# Designing a minibinder against a RelE/StbE family toxin

The target is a type II toxin-antitoxin mRNA interferase toxin of the RelE/StbE family, from Verrucomicrobiota. The binder is a 94-residue minibinder.

Target sequence: MSQATEIYSREFDSVFLKLPPRIRELVEAKIRDLGSHLADFPHRRLKGRSEYRLRAGDYRIIYEFDRARNILYLIAIGHRREVYR

Starting binder: EPERYVVSFTASPEEAPELIDLLFRFALENGLESSGVVYTREREGDNYRYTFSVPRAVYRSILRMEDDPEYYELYRAFRRSLSRDADSFAALLQ

A model of the two together, with the target as the first chain:
């Protein structure tokens, strides 16, 4: 299976690039795994939205994808404590 | 449909946010909507290599960044990638 193309956004990178290196590596690994089987992945859609979420430790990654073109769009990332505040 | 061009630079996590913001601002000033600039990112040691797809108008304007103090650091970032991405940067200079 070919790896999905990962297209990033300014919003995603504004948070991602400030994460500690170990967390960046975890996030990268989760994204690579998601992109290795887009068609089979158990995508979890956000209620009432077009986007999906992926868990990476204490962080949530917001994404969209195009299955036909094998493209993964990384939209946002945030810490779960921020969601509860 | 406008031709698309590929440009890239390598930057540390500390440097990258400002450079990315500069490119998007530059693109906006040259009539490119945010949806028209897309990029991929690959880890390169402790740095990241950013690869952008831009319309021809943005591509041709990049050479003028050298003479613009606001965008000079972005121009230098593209210039520093020359030895690692010579084909993309050489295309920029043509």
């Amino acid at each position: 299976m070919s790896q999905a193309t990962e297209i990033y956004s300014r919003e995603f990178d504004s948070v991602f690039l400030k994460l500690p290196p170990r967390i960046r590596e975890l996030v990268e690994a989760k994204i690579r795994d998601l992109g290795s089987h887009l068609a089979d992945f158990p995508h979890r859609r956000l209620k009432g939205r077009s986007e999906y979420r992926l868990r990476a430790g204490d962080y949530r990654i917001i994404y969209e994808f195009d299955r036909a073109r094998n493209i993964l769009y990384l939209i946002a990332i945030g810490h779960r404590r921020e969601v509860y505040r | 449909e406008p031709e698309r061009y590929v440009v890239s630079f390598t930057a540390s996590p500390e440097e990258a946010p400002e450079l990315i913001d500069l490119l998007f601002r530059f693109a906006l000033e040259n009539g490119l909507e945010s949806s028209g600039v897309v990029y991929t990112r690959e880890r390169e040691g402790d740095n990241y290599r950013y690869t952008f797809s831009v319309p021809r108008a943005v591509y041709r304007s990049i050479l003028r960044m050298e003479d613009d103090p606001e965008y000079y650091e972005l121009y230098r970032a593209f210039r520093r990638s020359l030895s690692r991405d010579a084909d993309s940067f050489a295309a920029l200079l043509q």

The site includes a target strand and loop running from Thr5 to Ser9, and a helical surface where hydrophobic Phe16 and Leu17 lie among charged Arg10, Asp13, Arg24 and Glu28. The binder meets it with its first helix and its second and third strands.

Every structure and binding outcome here comes from computation, not measurement. Each trial modifies the incumbent, the best design so far.

## 1. Pro17→Ala and Arg41→Glu

How should the Pro17→Ala, Arg41→Glu variant rank against the starting design? Far below it in predicted binding.

In the starting design, Pro17 in the first helix touches the target's Leu17, while Arg41 in the second strand lies against the target's Tyr8 and Phe16 and forms a salt bridge with its Asp13. The variant cannot be placed reliably. Glutamate plausibly turns attraction to Asp13 into repulsion, though this trial cannot separate the two replacements.

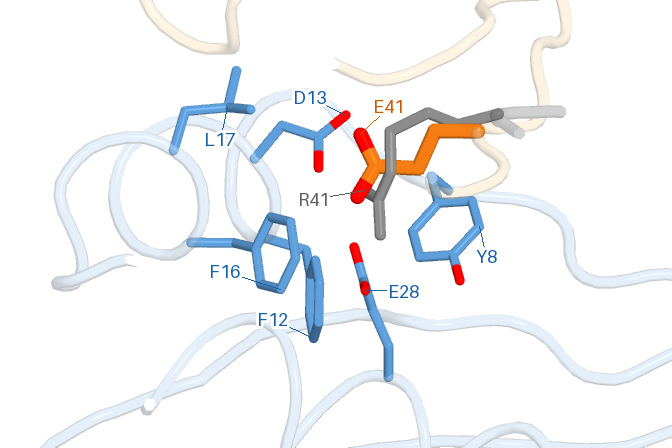
Arg41→Glu is overlaid on the earlier pose near target Tyr8, Asp13 and Phe16, with the old side chain gray, the new one orange and target residues blue. The close-ups each come from a single predicted structure, whose polar contacts are dashed; some don't hold up in repeat predictions, and the text doesn't count them.

## 2. Asn30→Gln

How does Asn30→Gln affect the binder? It is predicted to outperform the incumbent.

Neither amide, in the first helix, keeps a steady contact with the target, so contacts do not explain the gain. Glutamine generally suits helices better than asparagine and may steady the fold. Gln30 is carried forward.

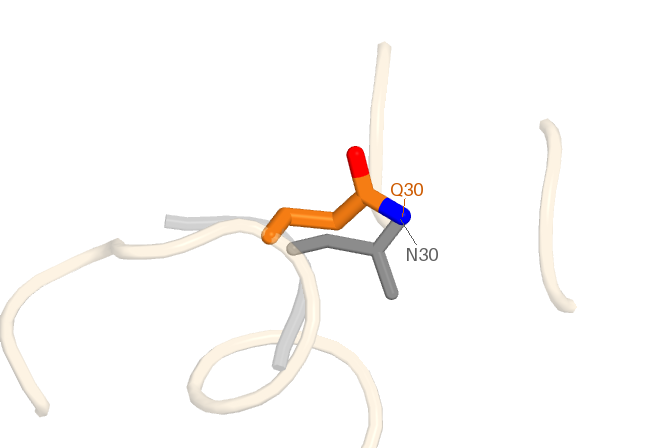
Asn30→Gln is shown with no target residue close enough to draw.

## 3. Pro13→Leu and Tyr48→Arg

Do Pro13→Leu and Tyr48→Arg strengthen binding? No, predicted binding gets much weaker.

The incumbent's Pro13, in the first helix, rests on the target's Leu17 and Arg24. Its Tyr48, in the third strand, covers the target's Phe16, Leu17 and Glu28 and hydrogen-bonds to Arg24 and Glu28. No dependable pose remains. Arginine gives up the ring and brings positive charge near Arg24, a likely cost, but Leu13 may contribute too.

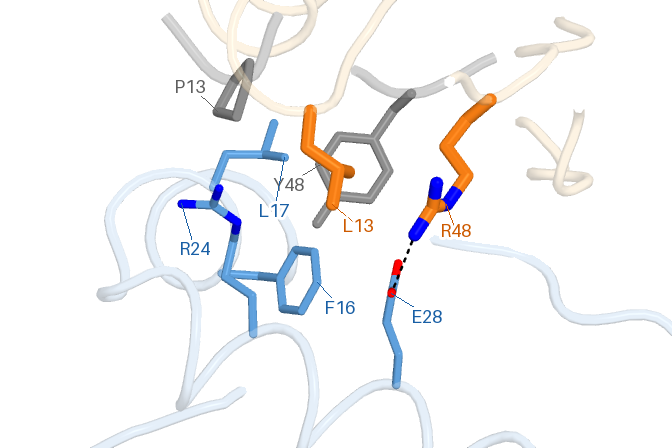
Tyr48→Arg and Pro13→Leu appear with target Phe16, Leu17, Arg24 and Glu28.

## 4. Thr40→Val and Glu42→Tyr

Do Thr40→Val and Glu42→Tyr leave affinity intact? No, predicted affinity drops sharply.

Both sit in the second strand. Thr40 grazes the target from Thr5 to Tyr8, whereas valine only brushes Glu6. Neither residue at binder position 42 makes steady contact. Such small contact changes hardly explain so large a loss.

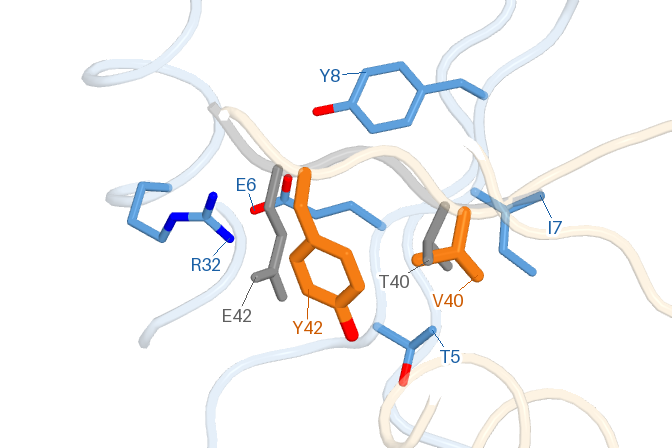
Thr40→Val and Glu42→Tyr appear with target Thr5, Glu6, Ile7, Tyr8 and Arg32.

## 5. Phe24→Leu

Where does Phe24→Leu rank against the incumbent? Below it in predicted binding.

Both side chains reach from the first helix to the target's Arg10. An aromatic face can interact favorably with arginine's flat, charged end, so leucine may keep the contact while lowering its quality.

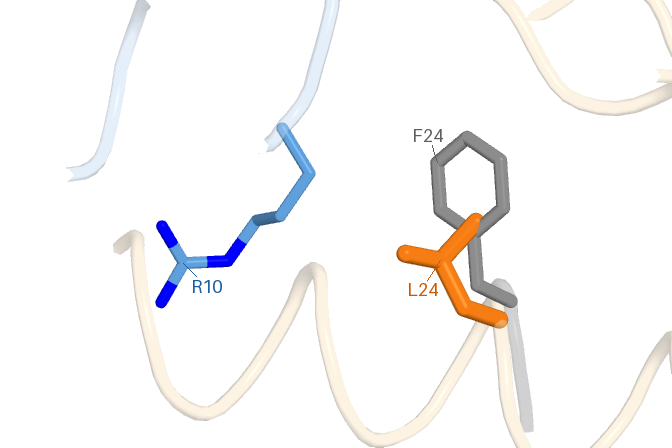
Phe24→Leu appears beside target Arg10.

## 6. Arg41→Gly and Arg43→Ser

How does the binder fare with Arg41→Gly and Arg43→Ser? It is predicted to underperform the incumbent badly.

In the incumbent, both second-strand arginines form salt bridges with the target's Glu28, and Arg41 also pairs with Asp13. The variant has no trustworthy placement. Removing both charges probably leaves this acidic patch without partners, and glycine may loosen the strand.

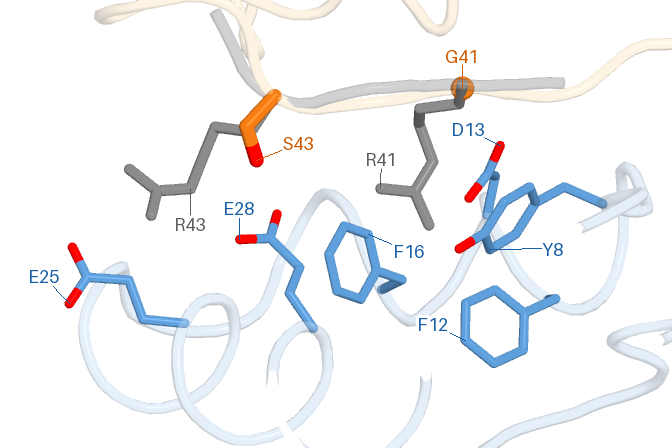
Arg41→Gly and Arg43→Ser are overlaid on the earlier pose near target Asp13, Glu25 and Glu28.

## 7. Arg43→Tyr

Does Arg43→Tyr strengthen binding? No, modelled binding becomes far weaker.

Tyrosine touches and hydrogen-bonds to the target's Glu28, but cannot reproduce arginine's salt bridge. The binder's Arg41 loses its bridge to Glu28 as well. This single replacement suggests that a neutral hydrogen bond is a poor substitute for charge pairing here.

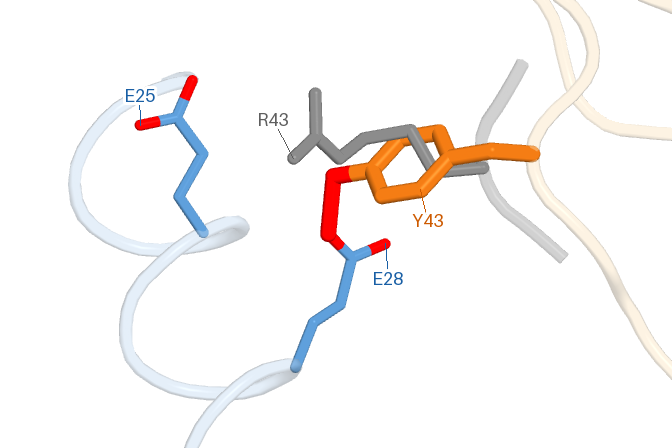
Arg43→Tyr appears with target Glu25 and Glu28.

## 8. Phe24→Tyr and Thr40→Asn

Does affinity survive Phe24→Tyr and Thr40→Asn intact? No, it is expected to fall.

Tyr24 meets the target's Arg10 as phenylalanine does, and Asn40 turns threonine's glancing contacts into a hydrogen bond to the backbone of the target's Glu6. The contacts do not account for the decline. Asparagine is generally less comfortable in a strand, but either replacement could be responsible.

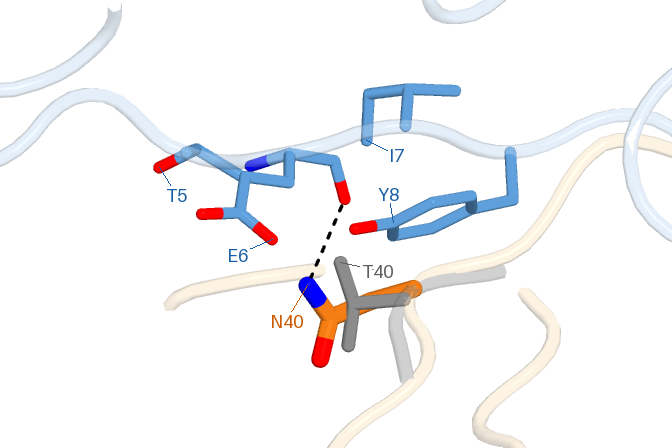
Thr40→Asn appears with target Thr5, Glu6, Ile7 and Tyr8.

## 9. Ala16→Met and Phe24→Trp

How should the Ala16→Met, Phe24→Trp variant be ranked? Far below the incumbent in predicted binding.

In the first helix, Met16 presses against the target's Leu17, which alanine only skims, and Trp24 stays against the target's Arg10. Elsewhere, the binder's Tyr50 gains a hydrogen bond to target Asp13, while its Arg41 loses the bridge to target Glu28. The added bulk may shift the binder unfavorably, though neither replacement is isolated.

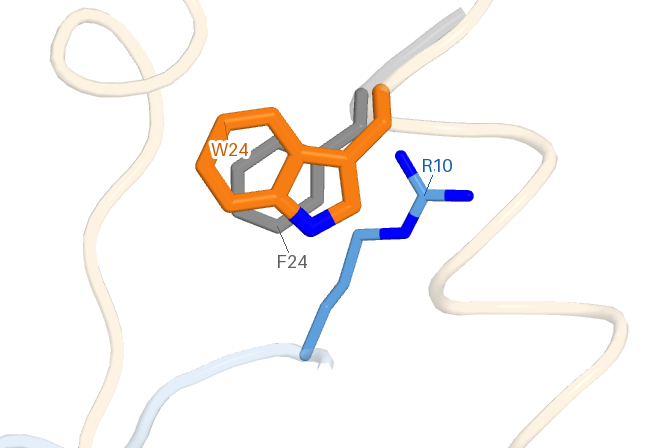
Phe24→Trp appears beside target Arg10.

## 10. Tyr39→Lys

What does Tyr39→Lys do to the binder? It probably underperforms the incumbent.

Tyr39, in the second strand, pairs backbone to backbone with the target's Tyr8. It also lies against target Tyr8, Ser9 and Asp13, hydrogen-bonding to Asp13 and the Ser9 backbone. Lysine keeps the backbone bonds and forms a salt bridge with Asp13, but loses the ring's packing.

The binder's Arg41 gains a hydrogen bond to target Tyr8 but loses its Glu28 bridge, and its Tyr50 now touches Asp13. The ring seems to be worth more than these gains.

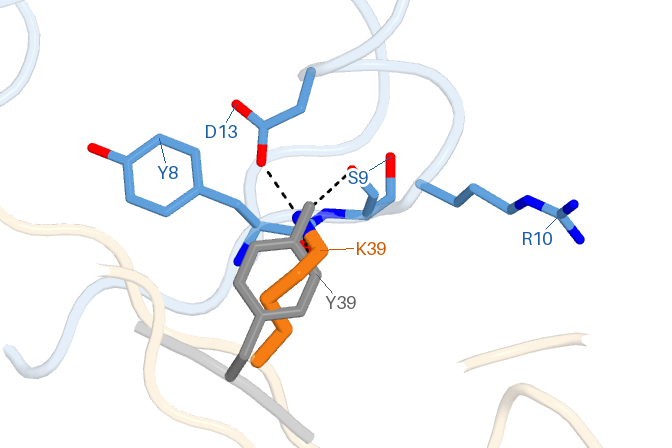
Tyr39→Lys appears with target Tyr8, Ser9, Arg10 and Asp13.

## 11. Phe24→Leu and Arg41→Glu

Do Phe24→Leu and Arg41→Glu tighten binding? No, predicted binding is much weaker.

The incumbent uses these positions to engage the target's Arg10 and its Tyr8, Asp13, Phe16 and Glu28. The variant finds no reliable pose. Leu24 alone costs less and keeps its contact in trial 5, so the further damage points to Glu41, probably repelled by Asp13 and Glu28.

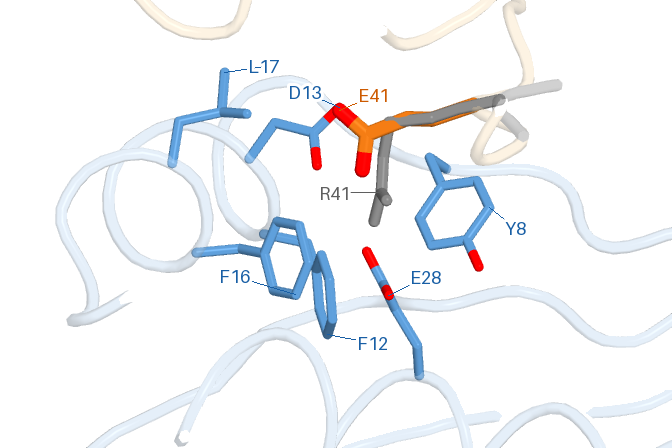
Arg41→Glu is overlaid on the earlier pose near target Tyr8, Asp13, Phe16 and Glu28.

## 12. Tyr39→Trp and Arg41→Phe

Do Tyr39→Trp and Arg41→Phe preserve affinity? No, computed affinity falls steeply.

The variant cannot be positioned with confidence. It gives up the hydroxyl of Tyr39 and the charge of Arg41, both of which engage the target's Asp13 in the incumbent. Two bulky rings may also crowd the strand pairing at the target's Tyr8.

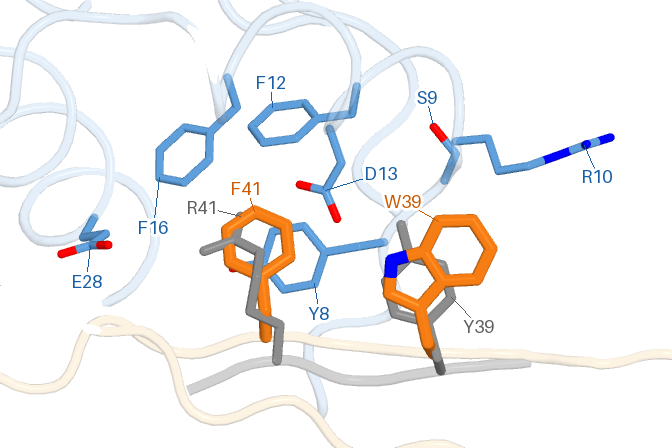
Tyr39→Trp and Arg41→Phe are overlaid on the earlier pose near target Tyr8, Ser9, Asp13 and Phe16.

## 13. Pro17→Ala and Arg41→Met

Where does the Pro17→Ala, Arg41→Met variant stand? Below the incumbent in predicted binding.

Ala17 makes only faint contact with the target's Leu17, less than proline does. Met41 stays against target Tyr8 and Phe16 without arginine's salt bridges, and the binder's Arg43 picks up contact with target Glu25. Either loss could matter. Trial 1 also has Ala17 yet loses its pose, suggesting that methionine is better tolerated at position 41 than glutamate.

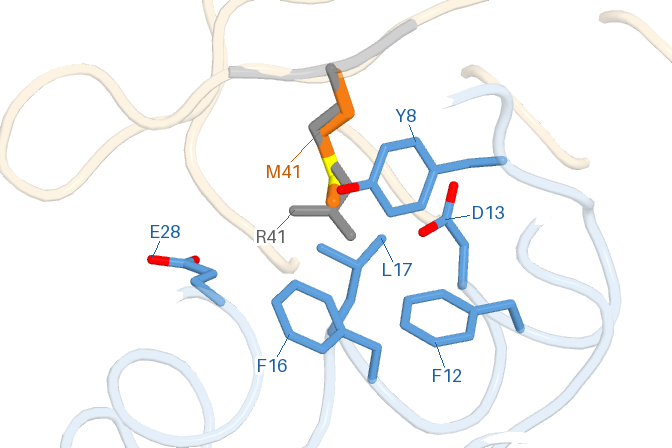
Arg41→Met appears with target Tyr8, Asp13, Phe16 and Glu28.

## 14. Pro17→Leu and Arg41→Ser

How does the binder perform with Pro17→Leu and Arg41→Ser? It probably outperforms the incumbent.

Where proline touches just the target's Leu17, leucine spreads across its Ser14, Leu17 and Lys18. Ser41 keeps contact with target Tyr8 but gives up Phe16 and both salt bridges, while the binder's Ile20 now reaches target Asp13.

Broader helix packing may outweigh the lost bridges, though neither replacement is tested alone. Arginine at position 41 is evidently dispensable in this combination. Both replacements are carried forward.

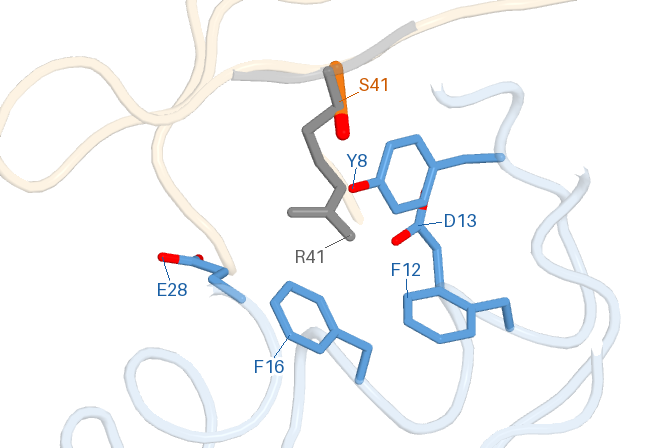
Arg41→Ser appears with target Tyr8, Asp13, Phe16 and Glu28.

## 15. Ala16→Pro and Leu17→Phe

Do the binder replacements Ala16→Pro and Leu17→Phe strengthen binding? No, predicted binding weakens greatly.

The incumbent's Ala16 grazes the target's Leu17, and its own Leu17 fits against target Ser14, Leu17 and Lys18. The variant has no convincing pose. Proline may distort the first helix, or phenylalanine may be too bulky for this surface.

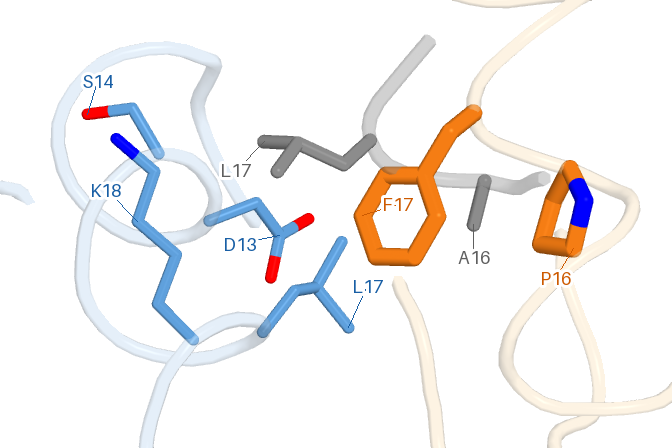
Leu17→Phe and Ala16→Pro are overlaid on the earlier pose near target Asp13, Ser14, Leu17 and Lys18.

## 16. Glu18→Arg and Leu63→Met

Do Glu18→Arg and Leu63→Met leave affinity unchanged? No, predicted affinity actually increases.

Position 18 is in the binder's first helix and position 63 in its second. Neither contacts the target steadily, before or after, so the interface offers no direct explanation. Altered overall charge or internal packing may help. Both replacements are kept.

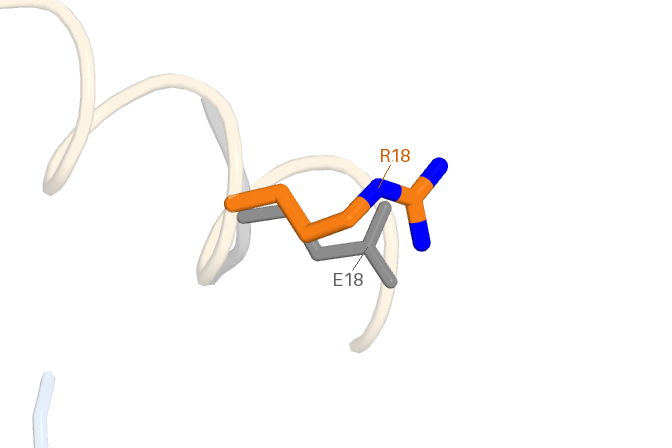
Glu18→Arg is shown with no target residue close enough to draw.

## The resulting design

The best design is the variant from trial 16, which carries Pro17→Leu, Glu18→Arg, Asn30→Gln, Arg41→Ser and Leu63→Met. It is predicted to bind far better than the start, with a confidently modelled interface.

Final binder: EPERYVVSFTASPEEALRLIDLLFRFALEQGLESSGVVYTSEREGDNYRYTFSVPRAVYRSIMRMEDDPEYYELYRAFRRSLSRDADSFAALLQ

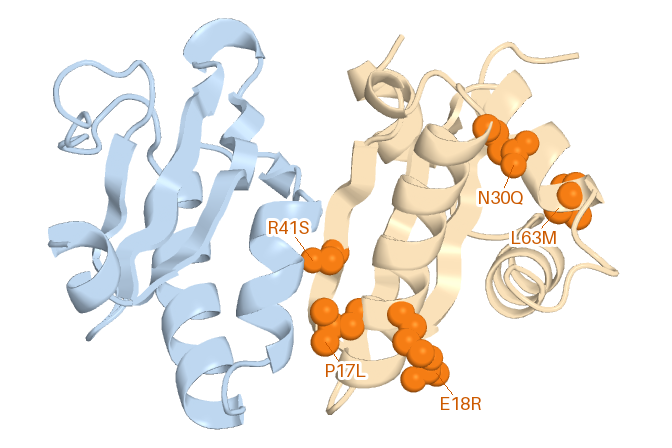
The whole final complex shows the target in pale blue, the binder in pale orange and side chains that differ from the start as orange spheres.

## What this target wants

Along the binder's strands, the predictions favor Tyr39, pairing with the target's Tyr8 and hydrogen-bonding to its Asp13, and positively charged Arg43 opposite its Glu28. They also favor keeping Tyr48, whose ring covers target Phe16 and Leu17 and which hydrogen-bonds to Arg24 and Glu28, although it is only replaced as part of a pair.

On the first helix, they favor leucine at position 17 against target Ser14, Leu17 and Lys18, together with a small serine at strand position 41. Around the target's Arg10, the best design retains hydrophobic Ile20, aromatic Phe24 and a salt bridge from Asp21, though positions 20 and 21 are never varied.

The predictions argue against negative charge at binder position 41, losing the positive charge at 43, and trading the rings at 24 and 39 for leucine and lysine. Paired replacements involving position 16 or 40, or tryptophan at 24 or 39, also fare poorly. An added hydrogen bond or salt bridge does not guarantee better predicted binding, while replacements with no steady target contact can improve it.